Biochemist: The target is a lysozyme inhibitor LprI family protein from Phyllobacteriaceae, with this sequence: MIVALFDRPDERSKPMRAIAIAIPALFSVMPAFASNWYEGDYQRCADEDTTVDIVMCVGGLHEEWDARLNAAYRTAIEPLEGERRTQFRDVQRAWIAYRDANCGYYRSGEGTIAAIEGNVCMFALTRDRAEELEMLVGQ

The starting minibinder is: MSKEELREKMLKALEEMIEELKELEKIVSPEDEDAFAKLMEEIVELYNLIKTNPSSVNDKKVEKLKELKEKLEKLIEKNKQ

Structural biologist: All structures and outcomes here are model predictions, untested by experiment.

Biochemist: The first step is K38D+E41T+N48F in the binder's second helix. K38 has no stable contact, and N48 grazes the target's E63. E41 lies against the target's R107 and A115, salt-bridging R107 and hydrogen-bonding to N119.

Structural biologist: Predicted binding is improved, making this the current lead. F48 covers the target's M56, G59 and G60, where glycines plausibly leave room for a ring. T41 still touches R107, the binder's E45 takes over the salt bridge, and D38 makes no lasting contact. No swap can be credited alone.

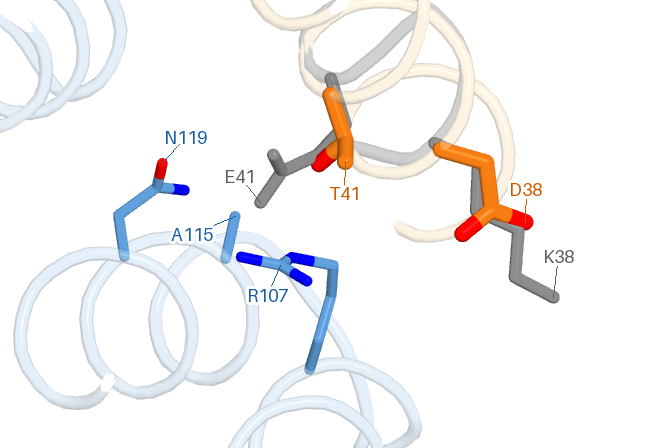
E41T and K38D near the target's R107, A115 and N119, with old side chains gray, new ones orange and target residues blue. These views use one predicted model apiece and draw its polar contacts as dashes; some don't hold up in repeat predictions, and the text doesn't count them.

Biochemist: Next comes K22Q+E33S+F48I. In the first helix, K22 touches the target's V52 and salt-bridges D53. E33 skims G111, and F48 covers the glycine patch.

Structural biologist: Predicted affinity is much lower. Q22 trades the salt bridge for a hydrogen bond, S33 makes only glancing contact, and I48 reaches just G59. The binder's K51 also loses a salt bridge to the target's E63. Branched isoleucine probably covers this patch poorly.

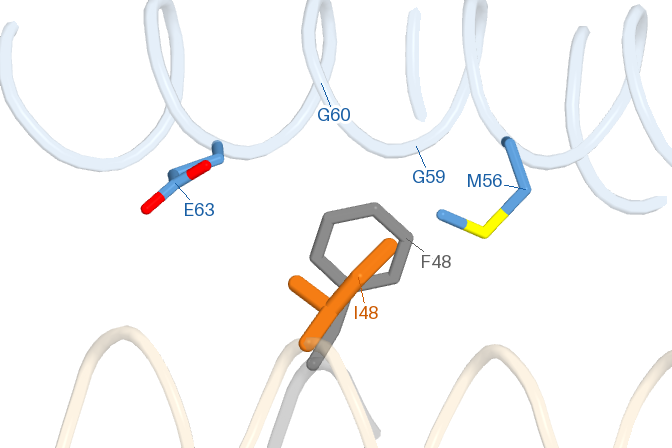
F48I beside the target's M56, G59, G60 and E63.

Biochemist: What about F48Y+K51R? F48 rests on the target's M56, G59 and G60, and K51 pairs with its E63.

Structural biologist: Predicted binding is essentially unchanged, so the current lead stays. Y48 keeps those contacts, reaches E63 and hydrogen-bonds to the backbone of M56 and G60, while R51 retains the salt bridge. Preserving ring and charge seems sufficient.

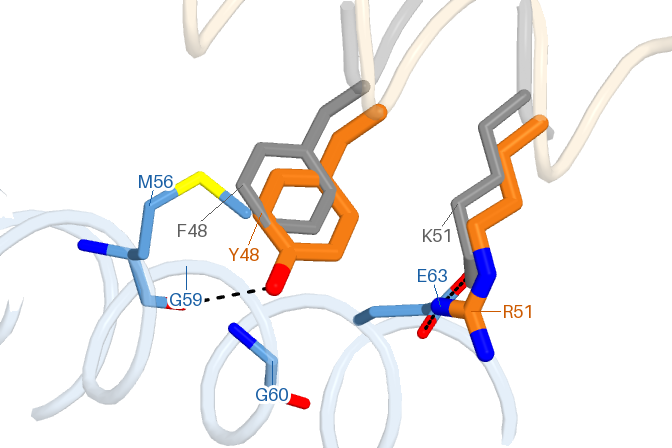
F48Y and K51R with the target's M56, G59, G60 and E63.

Biochemist: Now I18F+E25D+D34S. I18 touches the target's M56, and D34 hydrogen-bonds to the G111 backbone. E25 sits against the target's T50 and T51, hydrogen-bonding to T51 and to the backbone of T51 and V52.

Structural biologist: This is far inferior by the score. F18 still meets M56, but S34 loses its bond and D25 merely brushes the threonines. Aspartate keeps the charge but is one carbon shorter, likely too short to reach those backbone groups.

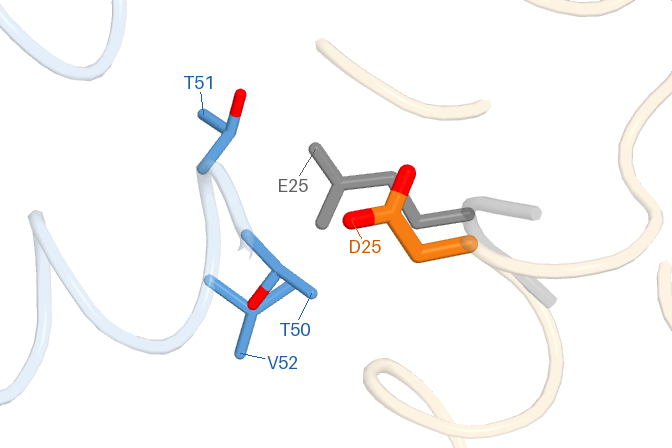
E25D near the target's T50, T51 and V52.

Biochemist: And E25V+F36Y? E25 makes that cluster of hydrogen bonds, and F36 leans on the target's T112.

Structural biologist: Predicted binding is sharply reduced. Y36 stays on T112, but V25 only grazes T50, and the binder's L21 comes off the target's V52. Valine's side chain cannot hydrogen-bond, which probably outweighs the packing gained elsewhere.

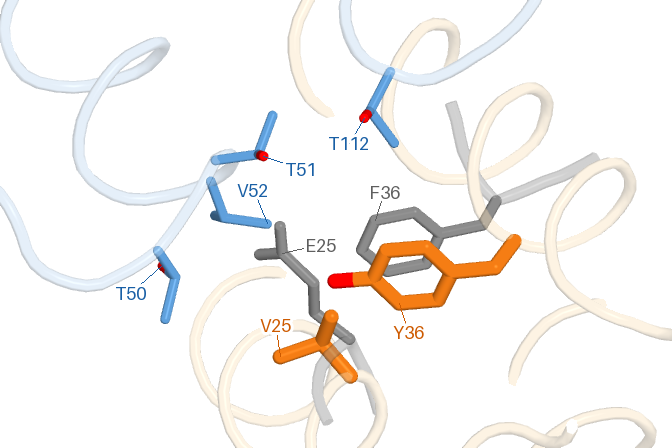
E25V and F36Y with the target's T50, T51, V52 and T112.

Biochemist: Then K22T+E45D, changing the residues that salt-bridge the target's D53 and R107, respectively.

Structural biologist: Predicted affinity is about the same, and neither swap is kept. D45 still pairs with R107, while T22 leaves V52 and D53 for the target's T50. The D53 salt bridge therefore looks dispensable.

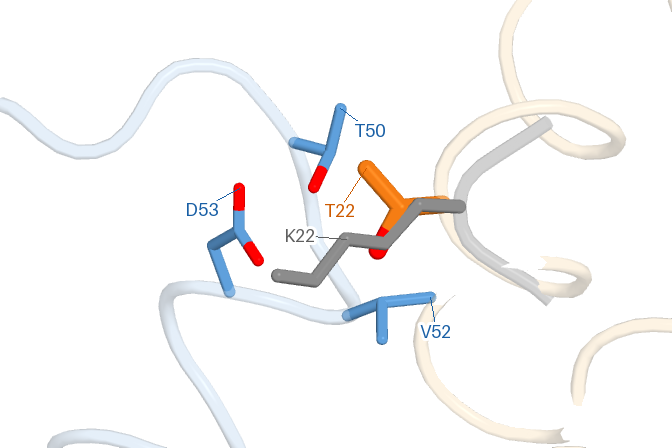
K22T beside the target's T50, V52 and D53.

Biochemist: How does K22M+A37M+F48Y fare? K22 contacts the target's V52 and D53, A37 lies against G111 and T112, and F48 covers the glycine patch.

Structural biologist: Predicted binding is greatly reduced, and the model cannot place the binder reliably. Y48 was tolerated earlier, as was losing K22, so I suspect methionine crowds the space alanine occupied. Without a dependable structure, that remains a guess.

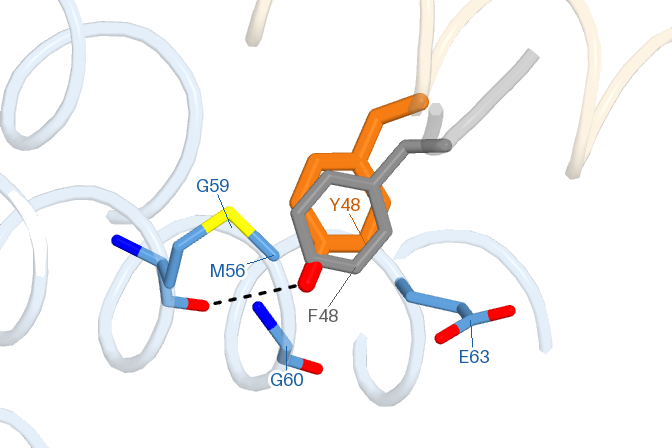
F48Y with the target's M56, G59, G60 and E63.

Biochemist: Consider L21V+E25D+V44P. L21 touches the target's V52, E25 bonds to T51 and V52, and V44 sits on V55 and M56.

Structural biologist: Predicted affinity is far lower. V21 hardly reaches V52, D25 has no stable partner, and the binder's D34 loses its backbone bond. P44 keeps valine's contacts, though proline may strain the helix. Shortened side chains are the other likely cost.

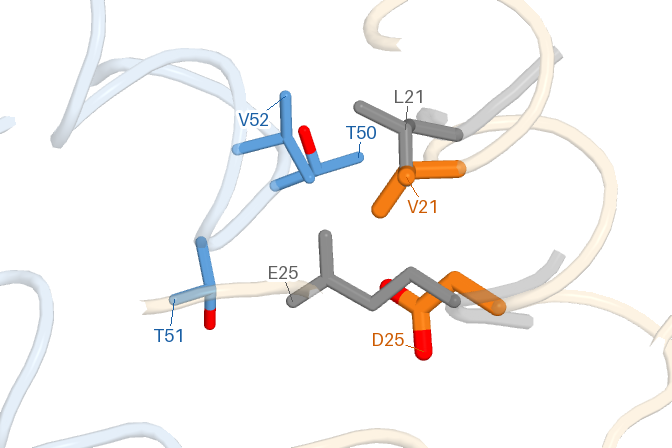
E25D and L21V near the target's T50, T51 and V52.

Biochemist: Next is K22Y+D34R+F36V. K22 meets the target's V52 and D53, D34 bonds to the G111 backbone, and F36 touches T112.

Structural biologist: By the score it is far inferior. No trustworthy binding arrangement emerges, so contacts cannot explain it. Reversing the charge at 34 and shrinking 36 might both disturb the fit against that target loop.

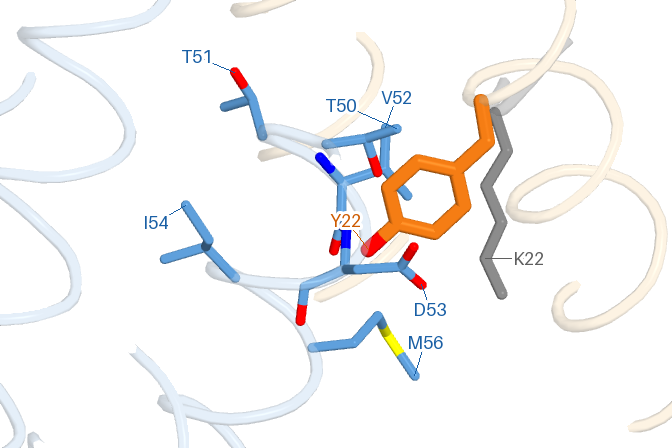
K22Y overlaid on the current lead's pose, with the target's T50, T51, V52, D53, I54 and M56.

Biochemist: What happens with E45P+F48V? E45 salt-bridges the target's R107, and F48 spans M56, G59 and G60.

Structural biologist: There is a large reduction in predicted binding. P45 touches R107 but offers no charge, and V48 only skims G59 and H62. Lost ring coverage and a proline within the helix could both contribute.

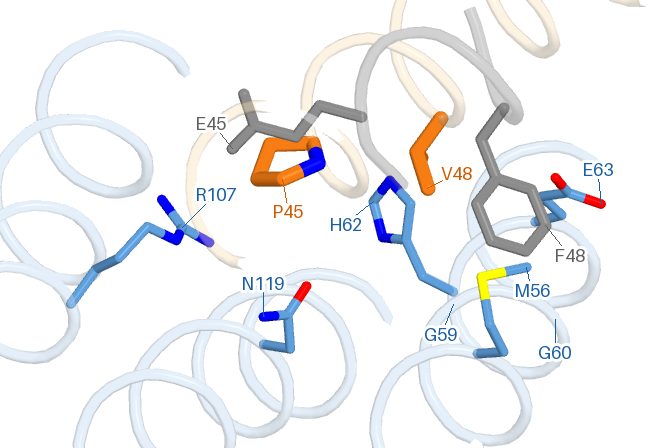
F48V and E45P with the target's M56, G59, G60, H62, E63, R107 and N119.

Biochemist: Now K12E+M40I. K12, in the first helix, has no lasting contact. M40, in the second, nestles against the target's T51, V52 and V55.

Structural biologist: Predicted affinity is higher, and this becomes the current lead. I40 keeps the same partners, and E12 has none. The binder's T41 gains a hydrogen bond to N119, and its F48 and T52 engage E63, while A37 leaves G111 and T112. The less flexible isoleucine may seat the helix differently, though E12 could also matter.

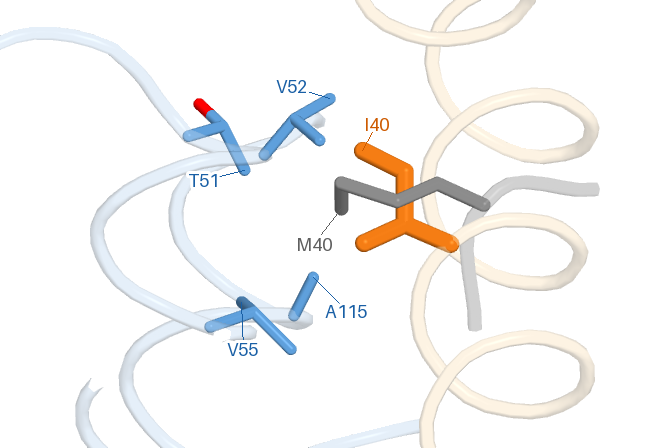
M40I among the target's T51, V52, V55 and A115.

Biochemist: Then D34E+T41E+E45L. D34 bonds to the target's G111 backbone, T41 touches R107 and bonds to N119, and E45 pairs with R107.

Structural biologist: Predicted binding is reduced. E41 picks up the R107 salt bridge but drops the N119 bond, and L45 has no steady partner. E34 keeps its backbone bond yet comes close to the target's E110, so repulsion between like charges may contribute.

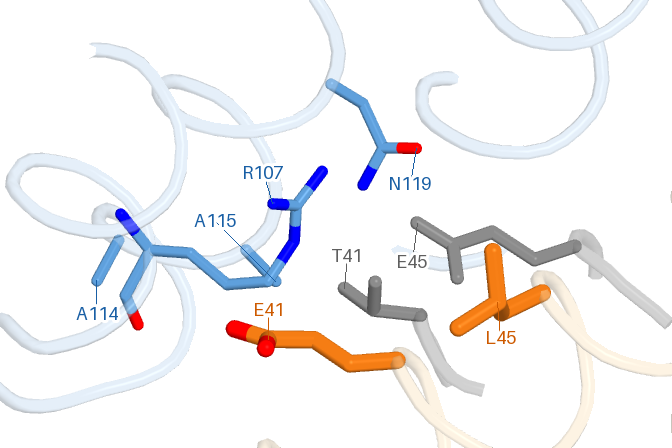
T41E and E45L near the target's R107, A114, A115 and N119.

Biochemist: And I18E+E25W+F48N? I18 touches the target's M56, E25 bonds to T51 and V52, and F48 now spans M56, G59, G60 and E63.

Structural biologist: Predicted affinity is much lower, and the binder's position becomes uncertain. Presumably it suffers from losing both the hydrophobic cover on M56 and the glutamate's hydrogen bonds, but these effects cannot be separated.

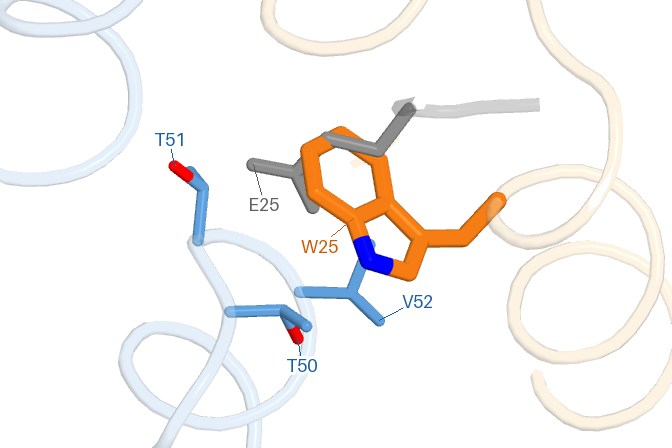
E25W beside the target's T50, T51 and V52.

Biochemist: Next, E42D+T52S+N53Y. The binder's T52 touches and hydrogen-bonds to the target's E63. Neither E42 nor N53, in the loop after the second helix, has a stable contact.

Structural biologist: This is superior by the score and becomes the current lead. D42 salt-bridges the target's R107, S52 keeps the E63 bond, and Y53 hydrogen-bonds to D66 and N70. The binder's K51 also pairs with E63 again. Recruiting two idle positions plausibly helps, with tyrosine's length extending the interface.

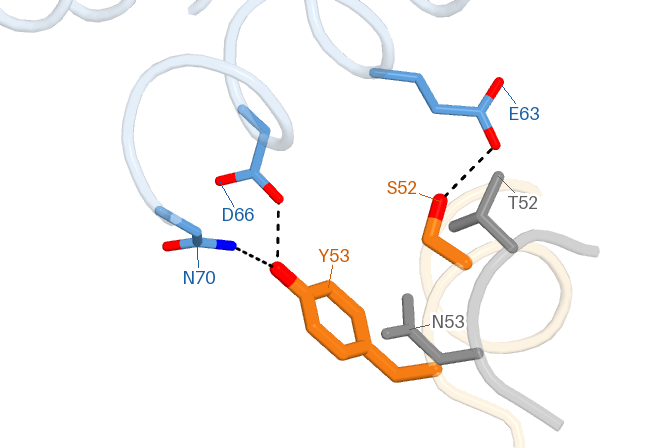
T52S and N53Y with the target's E63, D66 and N70.

Biochemist: What of D34N+D42E+F48H? D34 bonds to the target's G111 backbone, D42 pairs with R107, and F48 covers the patch from M56 to E63.

Structural biologist: The variant is inferior by the score. N34 keeps the backbone bond and adds one to E110, but E42 loses R107 and H48 touches only G59. The smaller, more polar ring and the missing salt bridge are the likely costs.

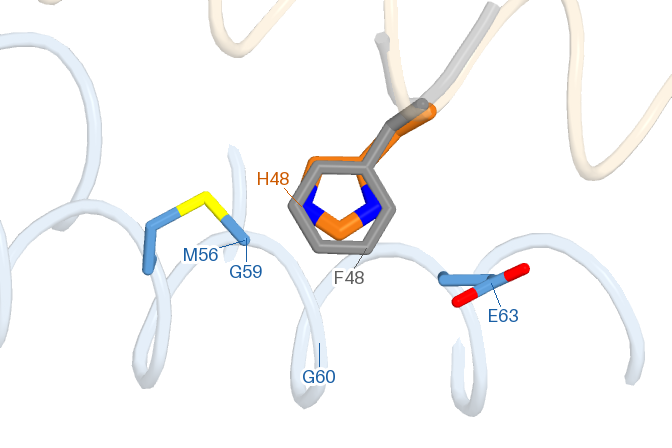
F48H beside the target's M56, G59, G60 and E63.

Biochemist: And L21I+K51F? L21 touches the target's V52, and the binder's K51 salt-bridges E63.

Structural biologist: Predicted affinity is lower. I21 still meets V52, but F51 finds no steady partner. The binder's E25 loses its bond to the V52 backbone, and T41 its bond to N119. Removing the charge opposite E63 probably hurts, as may a shift in packing.

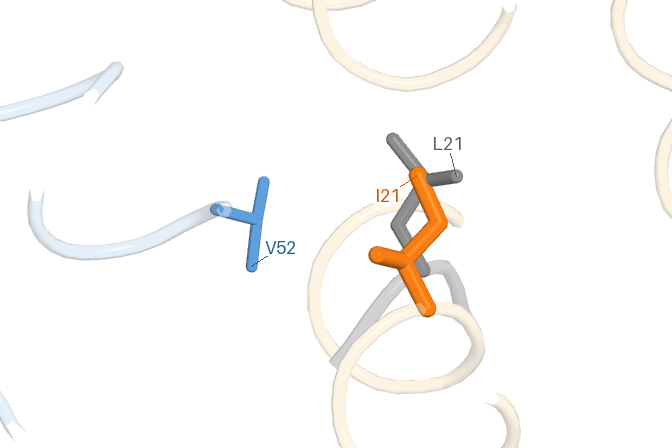
L21I against the target's V52.

Biochemist: Which design is best overall?

Structural biologist: The one combining K38D+E41T+N48F, K12E+M40I and E42D+T52S+N53Y. Its predicted binding is greatly improved over the start, and its interface is modelled with confidence. The sequence is: MSKEELREKMLEALEEMIEELKELEKIVSPEDEDAFADLITDIVELYFLIKSYPSSVNDKKVEKLKELKEKLEKLIEKNKQ

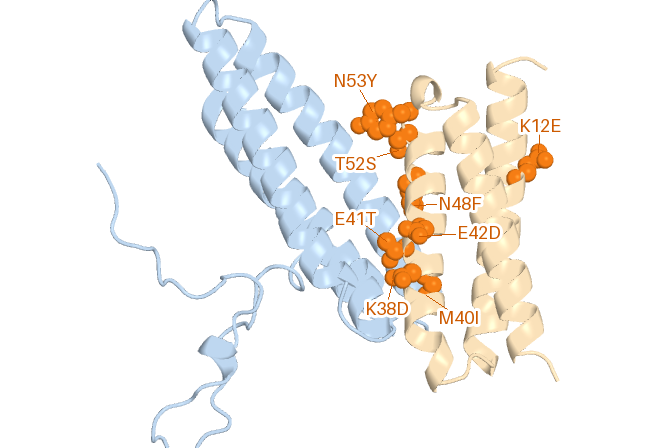
The final complex, with the target pale blue, the binder pale orange and side chains that differ from the start as orange spheres.

Biochemist: So what does this target want from a binder?

Structural biologist: The predictions favor a hydrophobic face, with the binder's I18, L21, I40, V44 and Y47 over the target's V52, V55 and M56, and phenylalanine or tyrosine at 48 across G59 and G60. They favor glutamate at 25, long enough to reach the target's T51 and V52 backbone, with D34 and F36 against G111 and T112.

Around that core, they favor the binder's D42 and an acid at 45 facing R107, and T41 bonding to N119. The target's E63 suits a positive charge at 51 and a hydroxyl at 52, while the binder's Y53 reaches D66 and N70. Position 22 appears more forgiving.

They disfavor replacing E25, putting smaller residues at 48, introducing proline into the second helix, removing the charge at 45 or 51, and possibly adding bulk at 37 or a longer acid near the target's E110. Because every step combines swaps, these preferences for individual positions remain inferences.